Client: The target is the EH domain of the actin cytoskeleton-regulatory complex protein PAN1 from Kluyveromyces lactis.

Target sequence: DQAKFEKLFRSVVTPGSNTITGDQCRNILVKSGLQPHQLAKIWTLSDTNKAGVLLFPEFALAMYLVNSVLQGDSIPYELDSRTKAEVSSF

Starting nanobody: EVQLVESGGGVVQPGGSLRLSCAASGFTLSSYFMYWYRQAAGIERELIATITTDGSTYYVDSVKGRFTISRDNSENTMYLQMNSLRAEDTGLYYCARAGPRSFEPDYWGQGTLVTVSS

Structure prediction before any mutation:
Amino acid sequence: DQAKFEKLFRSVVTPGSNTITGDQCRNILVKSGLQPHQLAKIWTLSDTNKAGVLLFPEFALAMYLVNSVLQGDSIPYELDSRTKAEVSSF
Amino acid sequence: EVQLVESGGGVVQPGGSLRLSCAASGFTLSSYFMYWYRQAAGIERELIATITTDGSTYYVDSVKGRFTISRDNSENTMYLQMNSLRAEDTGLYYCARAGPRSFEPDYWGQGTLVTVSS
Repeated sequence: DQAKFEKLFRSVVTPGSNTITGDQCRNILVKSGLQPHQLAKIWTLSDTNKAGVLLFPEFALAMYLVNSVLQGDSIPYELDSRTKAEVSSF
Repeated sequence: EVQLVESGGGVVQPGGSLRLSCAASGFTLSSYFMYWYRQAAGIERELIATITTDGSTYYVDSVKGRFTISRDNSENTMYLQMNSLRAEDTGLYYCARAGPRSFEPDYWGQGTLVTVSS
């Protein structure tokens, strides 16, 4: 899954950039078919630095959460400390 | 001022078809993600169809294959073609515009009623 997300990330970002813009990410996430309120919650959780753009670890988290919801899981109210640390270290 | 005006609702028999229109004013429709929602009695509005700025379309499973979202940029109007209608499709249908940096709607139409009954 991580390798698949990295390939997608690299296909969308501008060469030489390490961030995906909000517009680029929105176009990807809306294709999931999730409800807009679900996508908004996932975006808020994934944009851990509140920059309005995502680094790859944040993008991978967003895609992970989308897939979890598509499989029937709920969106967590907030990320636990371990998940935040893993996103930041990645 | 942003306005969205739906039309085309009505009463139709199961298996029938309707085409809903959403006339937009105050903004360029193709510059925003646009949605159709429906609301059955006693439940919250639910997204059923999306058209993106690049023209890609997405549908929830319950309508996929039966409904088609489209737009006419020269008329600044979005449509929902509904085929093979079922009783469970009965409800109020709303068009909505996504906010500029958000997934969530920032403007809604007034809704148009679709009743599917024998």

Consultant: All structures and binding changes here are computed predictions, not laboratory measurements.

Client: Numbering sequentially along each chain, what happens with tryptophan in place of the nanobody's Phe33, leucine in place of Ala98 and asparagine in place of Arg101?

Consultant: This mutant is predicted to bind far better and becomes the baseline. In CDR1, Trp33 rests on the target's Arg26, Asn27 and Val30, as phenylalanine does. In CDR3, Leu98 reaches target Arg26, whereas alanine has no lasting contact. Arg101 only grazes that arginine, but Asn101 hydrogen-bonds to the backbone of target Gly22 and Asp23, and its own backbone bonds to Asp23. Binder Tyr35 and Phe103 lose contact with target Pro36. This mutant alone cannot divide the credit among its substitutions.

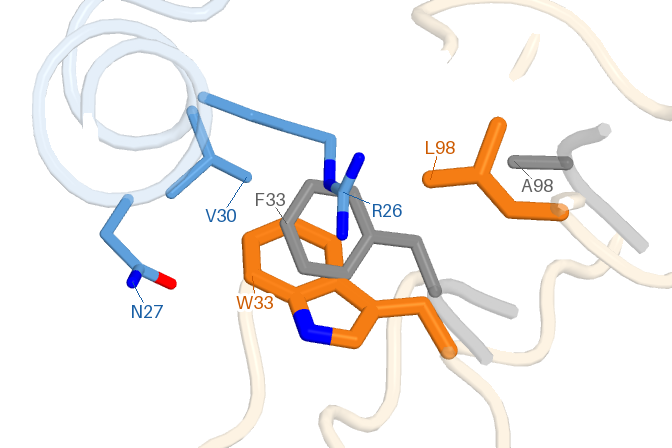
Tryptophan in place of Phe33 and leucine in place of Ala98, with old side chains gray, new ones orange, and target Arg26, Asn27 and Val30 blue. Throughout, dashed lines are the polar contacts of just the one model drawn; a bond that most other predictions lack is treated as absent in the text.

Client: What about glycine in place of Ser56?

Consultant: It is predicted to leave binding about the same, so the baseline keeps serine. Neither residue at this CDR2 position stays in contact with the target.

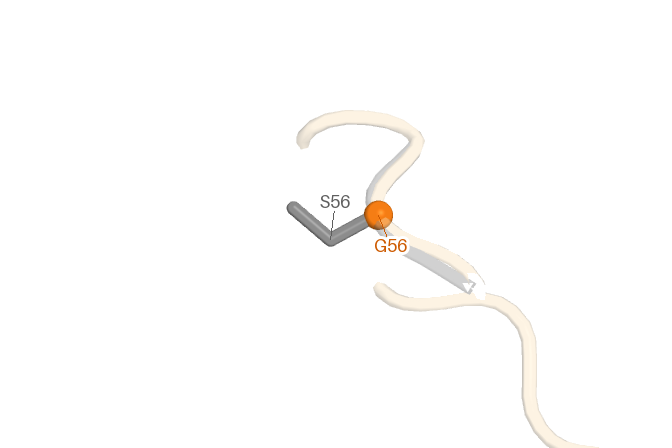
Glycine in place of Ser56, with no target residue near enough to show.

Client: And methionine in place of Thr50?

Consultant: That substitution is predicted to diminish binding greatly and is dropped. Thr50, in CDR2, has no stable target contact, yet the mutant cannot be placed reliably on the target. The contacts do not explain why.

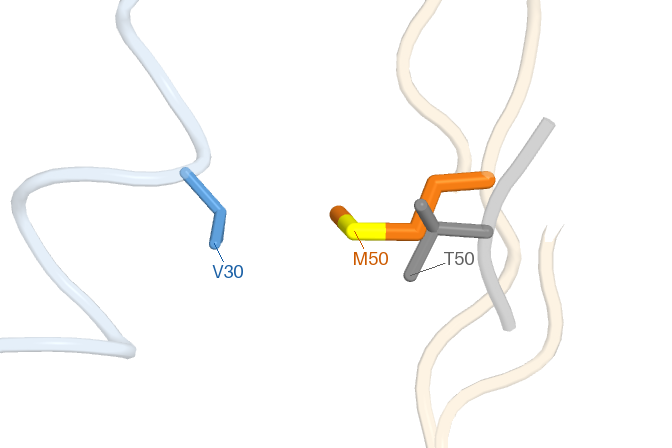
Methionine in place of Thr50, with target Val30.

Client: How does proline in place of Gly99 fare?

Consultant: It is predicted to boost binding and joins the baseline. Glycine at this CDR3 position only brushes target Arg26, while the backbone of Pro99 hydrogen-bonds to it. Binder Tyr35 also regains target Pro36, and Asn101 settles against target Gly22. Proline restricts backbone motion, so it may hold the loop in a suitable shape.

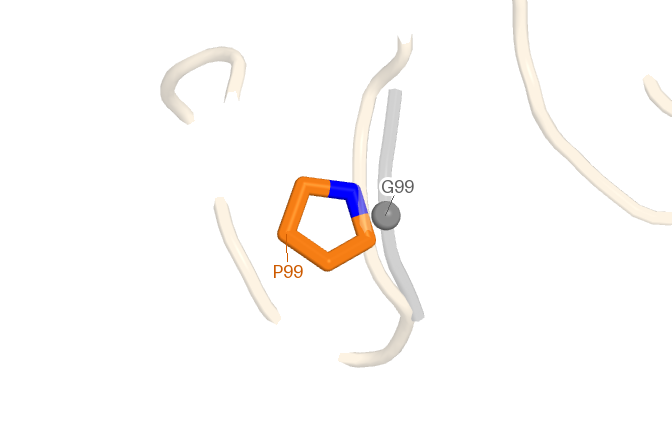
Proline in place of Gly99, with no target residue close enough to be drawn.

Client: What does tyrosine in place of Leu98 do?

Consultant: The mutant is predicted to bind far worse, so leucine stays. Leu98 lies against target Arg26, whereas tyrosine meets target Pro36. The binder's Tyr37, Tyr58 and Phe103 pick up the target's Pro36, Lys31 and Gly22, respectively, while binder Glu104 loses target His37. The bulky ring may push the nanobody into a poorer fit despite the new contacts.

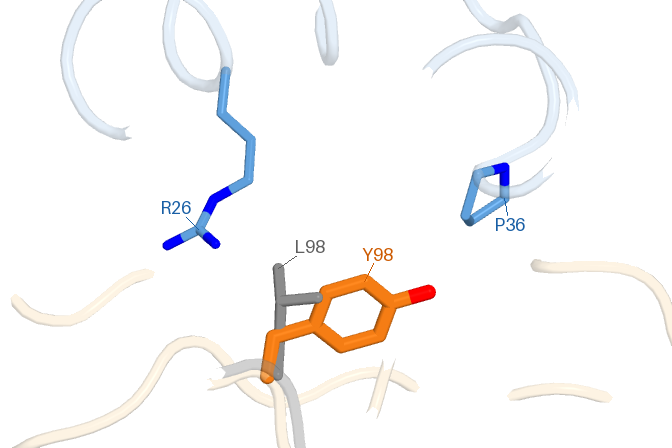
Tyrosine in place of Leu98, with target Arg26 and Pro36.

Client: And glutamine in place of Asn101?

Consultant: It is predicted to bind about equally well, and the baseline keeps asparagine. Glutamine preserves the hydrogen bonds to target Gly22 and Asp23 and adds another to Asp23, though it no longer nestles against Gly22. Either neutral amide seems to suit this spot at the start of a target helix.

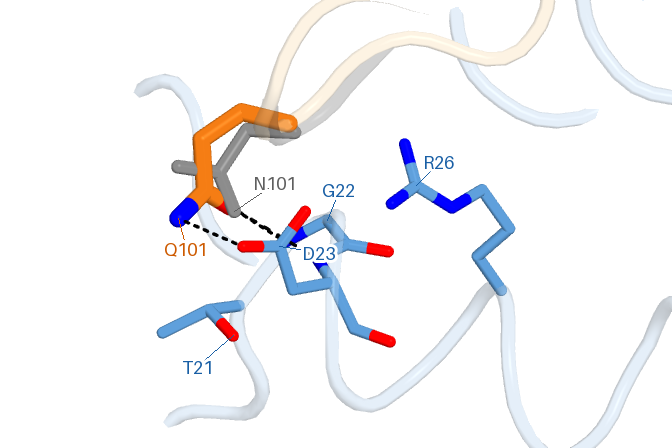
Glutamine in place of Asn101, with target Thr21, Gly22, Asp23 and Arg26.

Client: What about valine in place of Trp33, alanine in place of Leu98 and arginine in place of Pro100?

Consultant: Together they are predicted to diminish binding sharply, and none is kept. In the baseline, Trp33 and Leu98 both lean on target Arg26, while Pro100 skims target Asp23 and Arg26. The mutant has no dependable bound arrangement. Smaller side chains and an added positive charge around that arginine could both hurt, but their effects cannot be separated.

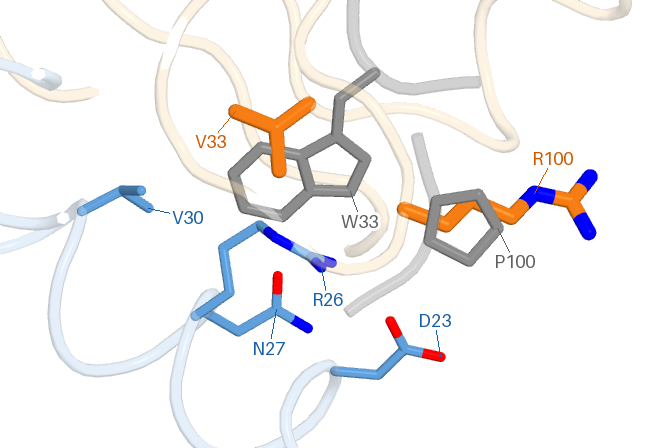
Valine in place of Trp33 and arginine in place of Pro100, with target Asp23, Arg26, Asn27 and Val30.

Client: Suppose CDR3 has glutamate in place of Leu98, aspartate in place of Asn101 and tryptophan in place of Ser102?

Consultant: This mutant is predicted to bind far worse, leaving the baseline unchanged. The replaced residues all touch the target: Leu98 presses on its Arg26, Asn101 bonds to its Gly22 and Asp23, and the Ser102 backbone bonds to its Arg26. The mutant's placement is too uncertain to describe new contacts, and no single substitution can be blamed.

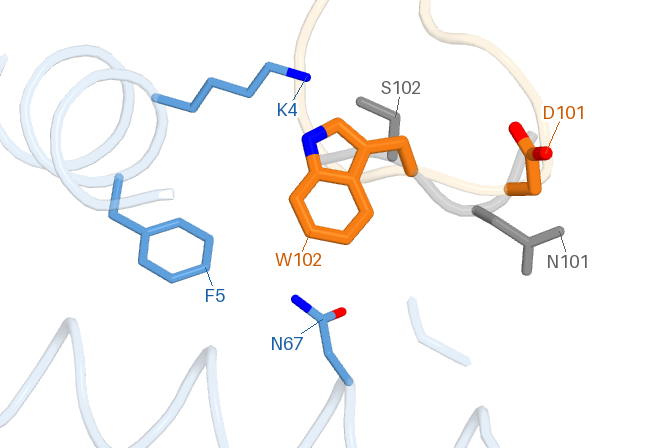
Aspartate in place of Asn101 and tryptophan in place of Ser102, with the old binder overlaid on the new pose and target Lys4, Phe5 and Asn67 drawn.

Client: What happens with aspartate in place of Leu98?

Consultant: It is predicted to diminish binding, so leucine remains. Aspartate exchanges leucine's nonpolar contact with target Arg26 for a salt bridge, and binder Glu104 loses target His37. The ion pair may not repay the cost of stripping water from a charged group.

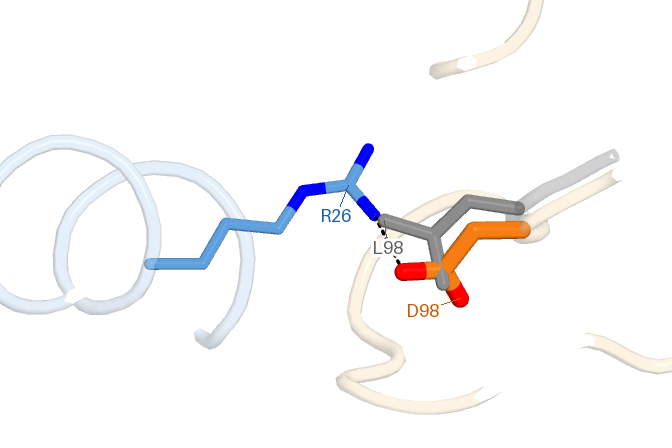
Aspartate in place of Leu98, with target Arg26.

Client: How about valine in place of Trp33, alanine in place of Leu98 and glycine in place of Ser102?

Consultant: The combination is predicted to bind much worse and is set aside. Val33 keeps target Arg26 but lacks tryptophan's reach to Asn27 and Val30. Ala98 and Gly102 hardly meet Arg26, giving up leucine's packing and serine's backbone hydrogen bond. Binder Asn101 lets go of target Gly22, and Tyr58 slides from target Val30 to Lys31. New contacts from binder Tyr37 to target Pro36 and from the Pro100 backbone to target Arg26 apparently do not compensate.

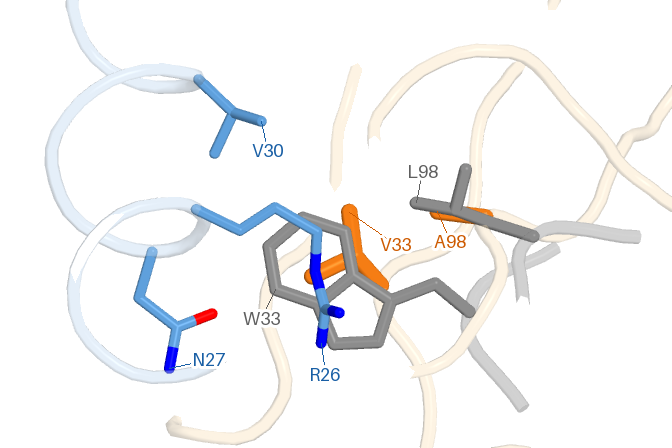
Valine in place of Trp33 and alanine in place of Leu98, with target Arg26, Asn27 and Val30.

Client: And aspartate in place of Pro100, arginine in place of Asn101 and glutamine in place of Ser102?

Consultant: They are predicted to diminish binding greatly, so the baseline stands. Where proline makes only a glancing contact, Asp100 brings a negative charge near target Asp23, probably causing repulsion. Arg101 keeps its own backbone bond to Asp23 but loses asparagine's bonds to the target backbone. Gln102 retains the backbone bond to target Arg26. Elsewhere, binder Phe103 loses target Leu29, while Tyr58 and Glu104 gain target Lys31 and Pro36, respectively.

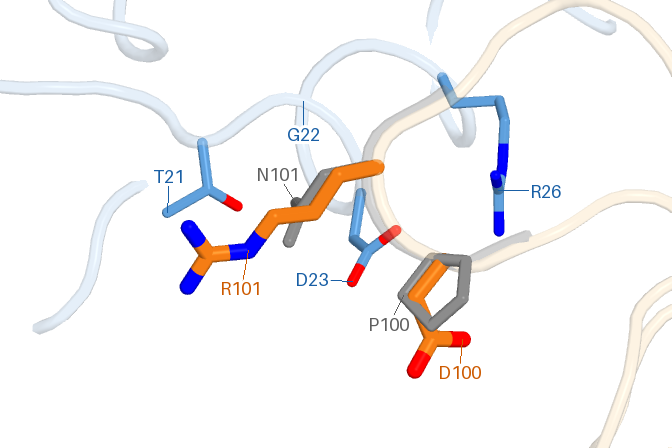
Arginine in place of Asn101 and aspartate in place of Pro100, with target Thr21, Gly22, Asp23 and Arg26.

Client: What does glycine in place of Phe103 do?

Consultant: That mutant is predicted to bind far worse, and phenylalanine stays. This CDR3 ring sits among the target's Cys25, Arg26, Leu29, Leu39, Ala40 and Trp43, a largely hydrophobic pocket. Glycine has no side chain to fill it, and no trustworthy pose emerges, which suggests the ring is an anchor.

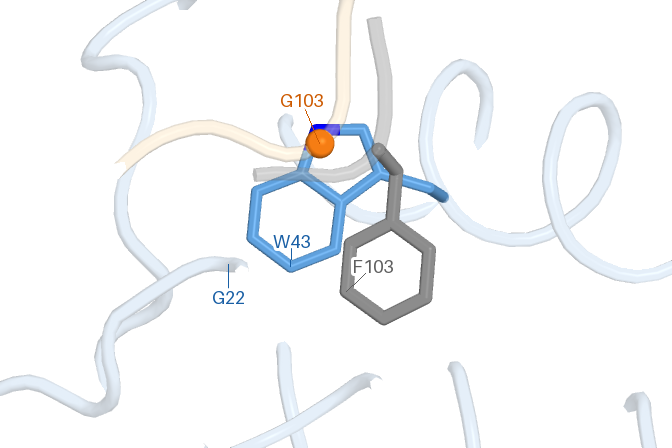
Glycine in place of Phe103, with the old binder overlaid on the new pose and target Gly22 and Trp43 drawn.

Client: What about arginine in place of Asn101 on its own?

Consultant: This reversion is predicted to diminish binding severely, so asparagine is retained. Arginine's backbone still bonds to target Asp23, but the amide's hydrogen bonds and close fit against Gly22 and Asp23 vanish, while binder Tyr58 gains target Lys31. This isolates position 101 and suggests that asparagine contributes to the first mutant's gain. Hydrogen bonding to the target backbone seems to matter more than offering Asp23 an opposite charge.

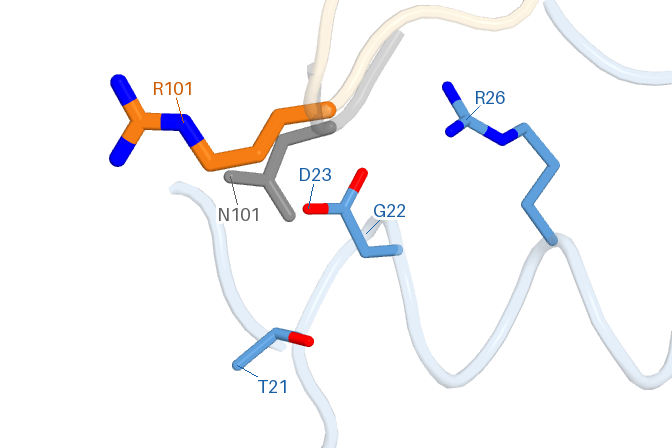
Arginine in place of Asn101, with target Thr21, Gly22, Asp23 and Arg26.

Client: And proline in place of Leu98?

Consultant: It is predicted to bind slightly better and becomes the baseline. Proline has only a faint contact with target Arg26, where leucine lies snugly, but binder Phe103 regains target Pro36. Leucine's packing therefore seems dispensable, perhaps because a stiffer loop makes up for it.

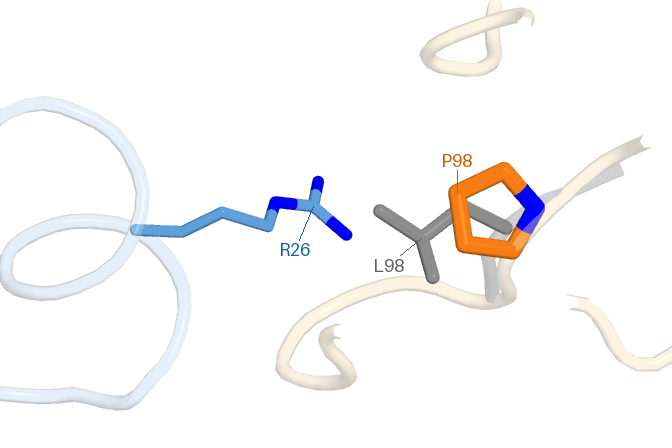
Proline in place of Leu98, with target Arg26.

Client: Which design is best overall?

Consultant: The one carrying Trp33, Pro98, Pro99 and Asn101, which is predicted to bind far better than the starting nanobody, with a confidently modelled interface.

Its sequence: EVQLVESGGGVVQPGGSLRLSCAASGFTLSSYWMYWYRQAAGIERELIATITTDGSTYYVDSVKGRFTISRDNSENTMYLQMNSLRAEDTGLYYCARPPPNSFEPDYWGQGTLVTVSS

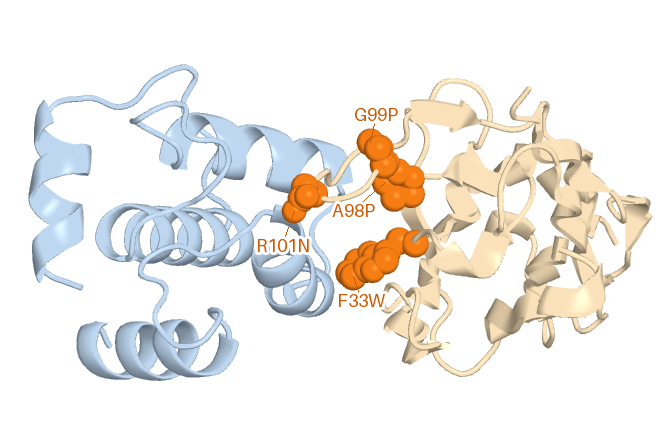
The whole final complex, with the target pale blue, the binder pale orange and side chains that differ from the start as orange spheres.

Client: So what does this target want from a binder?

Consultant: The predictions favor a large hydrophobic residue, Phe103, in the pocket around the target's Leu29, Leu39 and Trp43, and a neutral amide at binder position 101 for the backbone of target Gly22 and Asp23. They favor proline at 99 and, slightly, at 98, in a loop whose backbone bonds to target Arg26 through residues 99 and 102. A broad aromatic at 33 covers target Arg26, Asn27 and Val30, although tryptophan's own contribution is never isolated. Around this core, binder Tyr35, Leu47 and Glu104 meet target Pro36, and Tyr58 meets target Val30.

The predictions disfavor tyrosine or aspartate at 98, arginine at 101, glycine at 103 and methionine at 50. Shrinking 33 and 98 together, or placing a negative charge beside target Asp23, also looks unfavorable, though that evidence comes only from combined substitutions.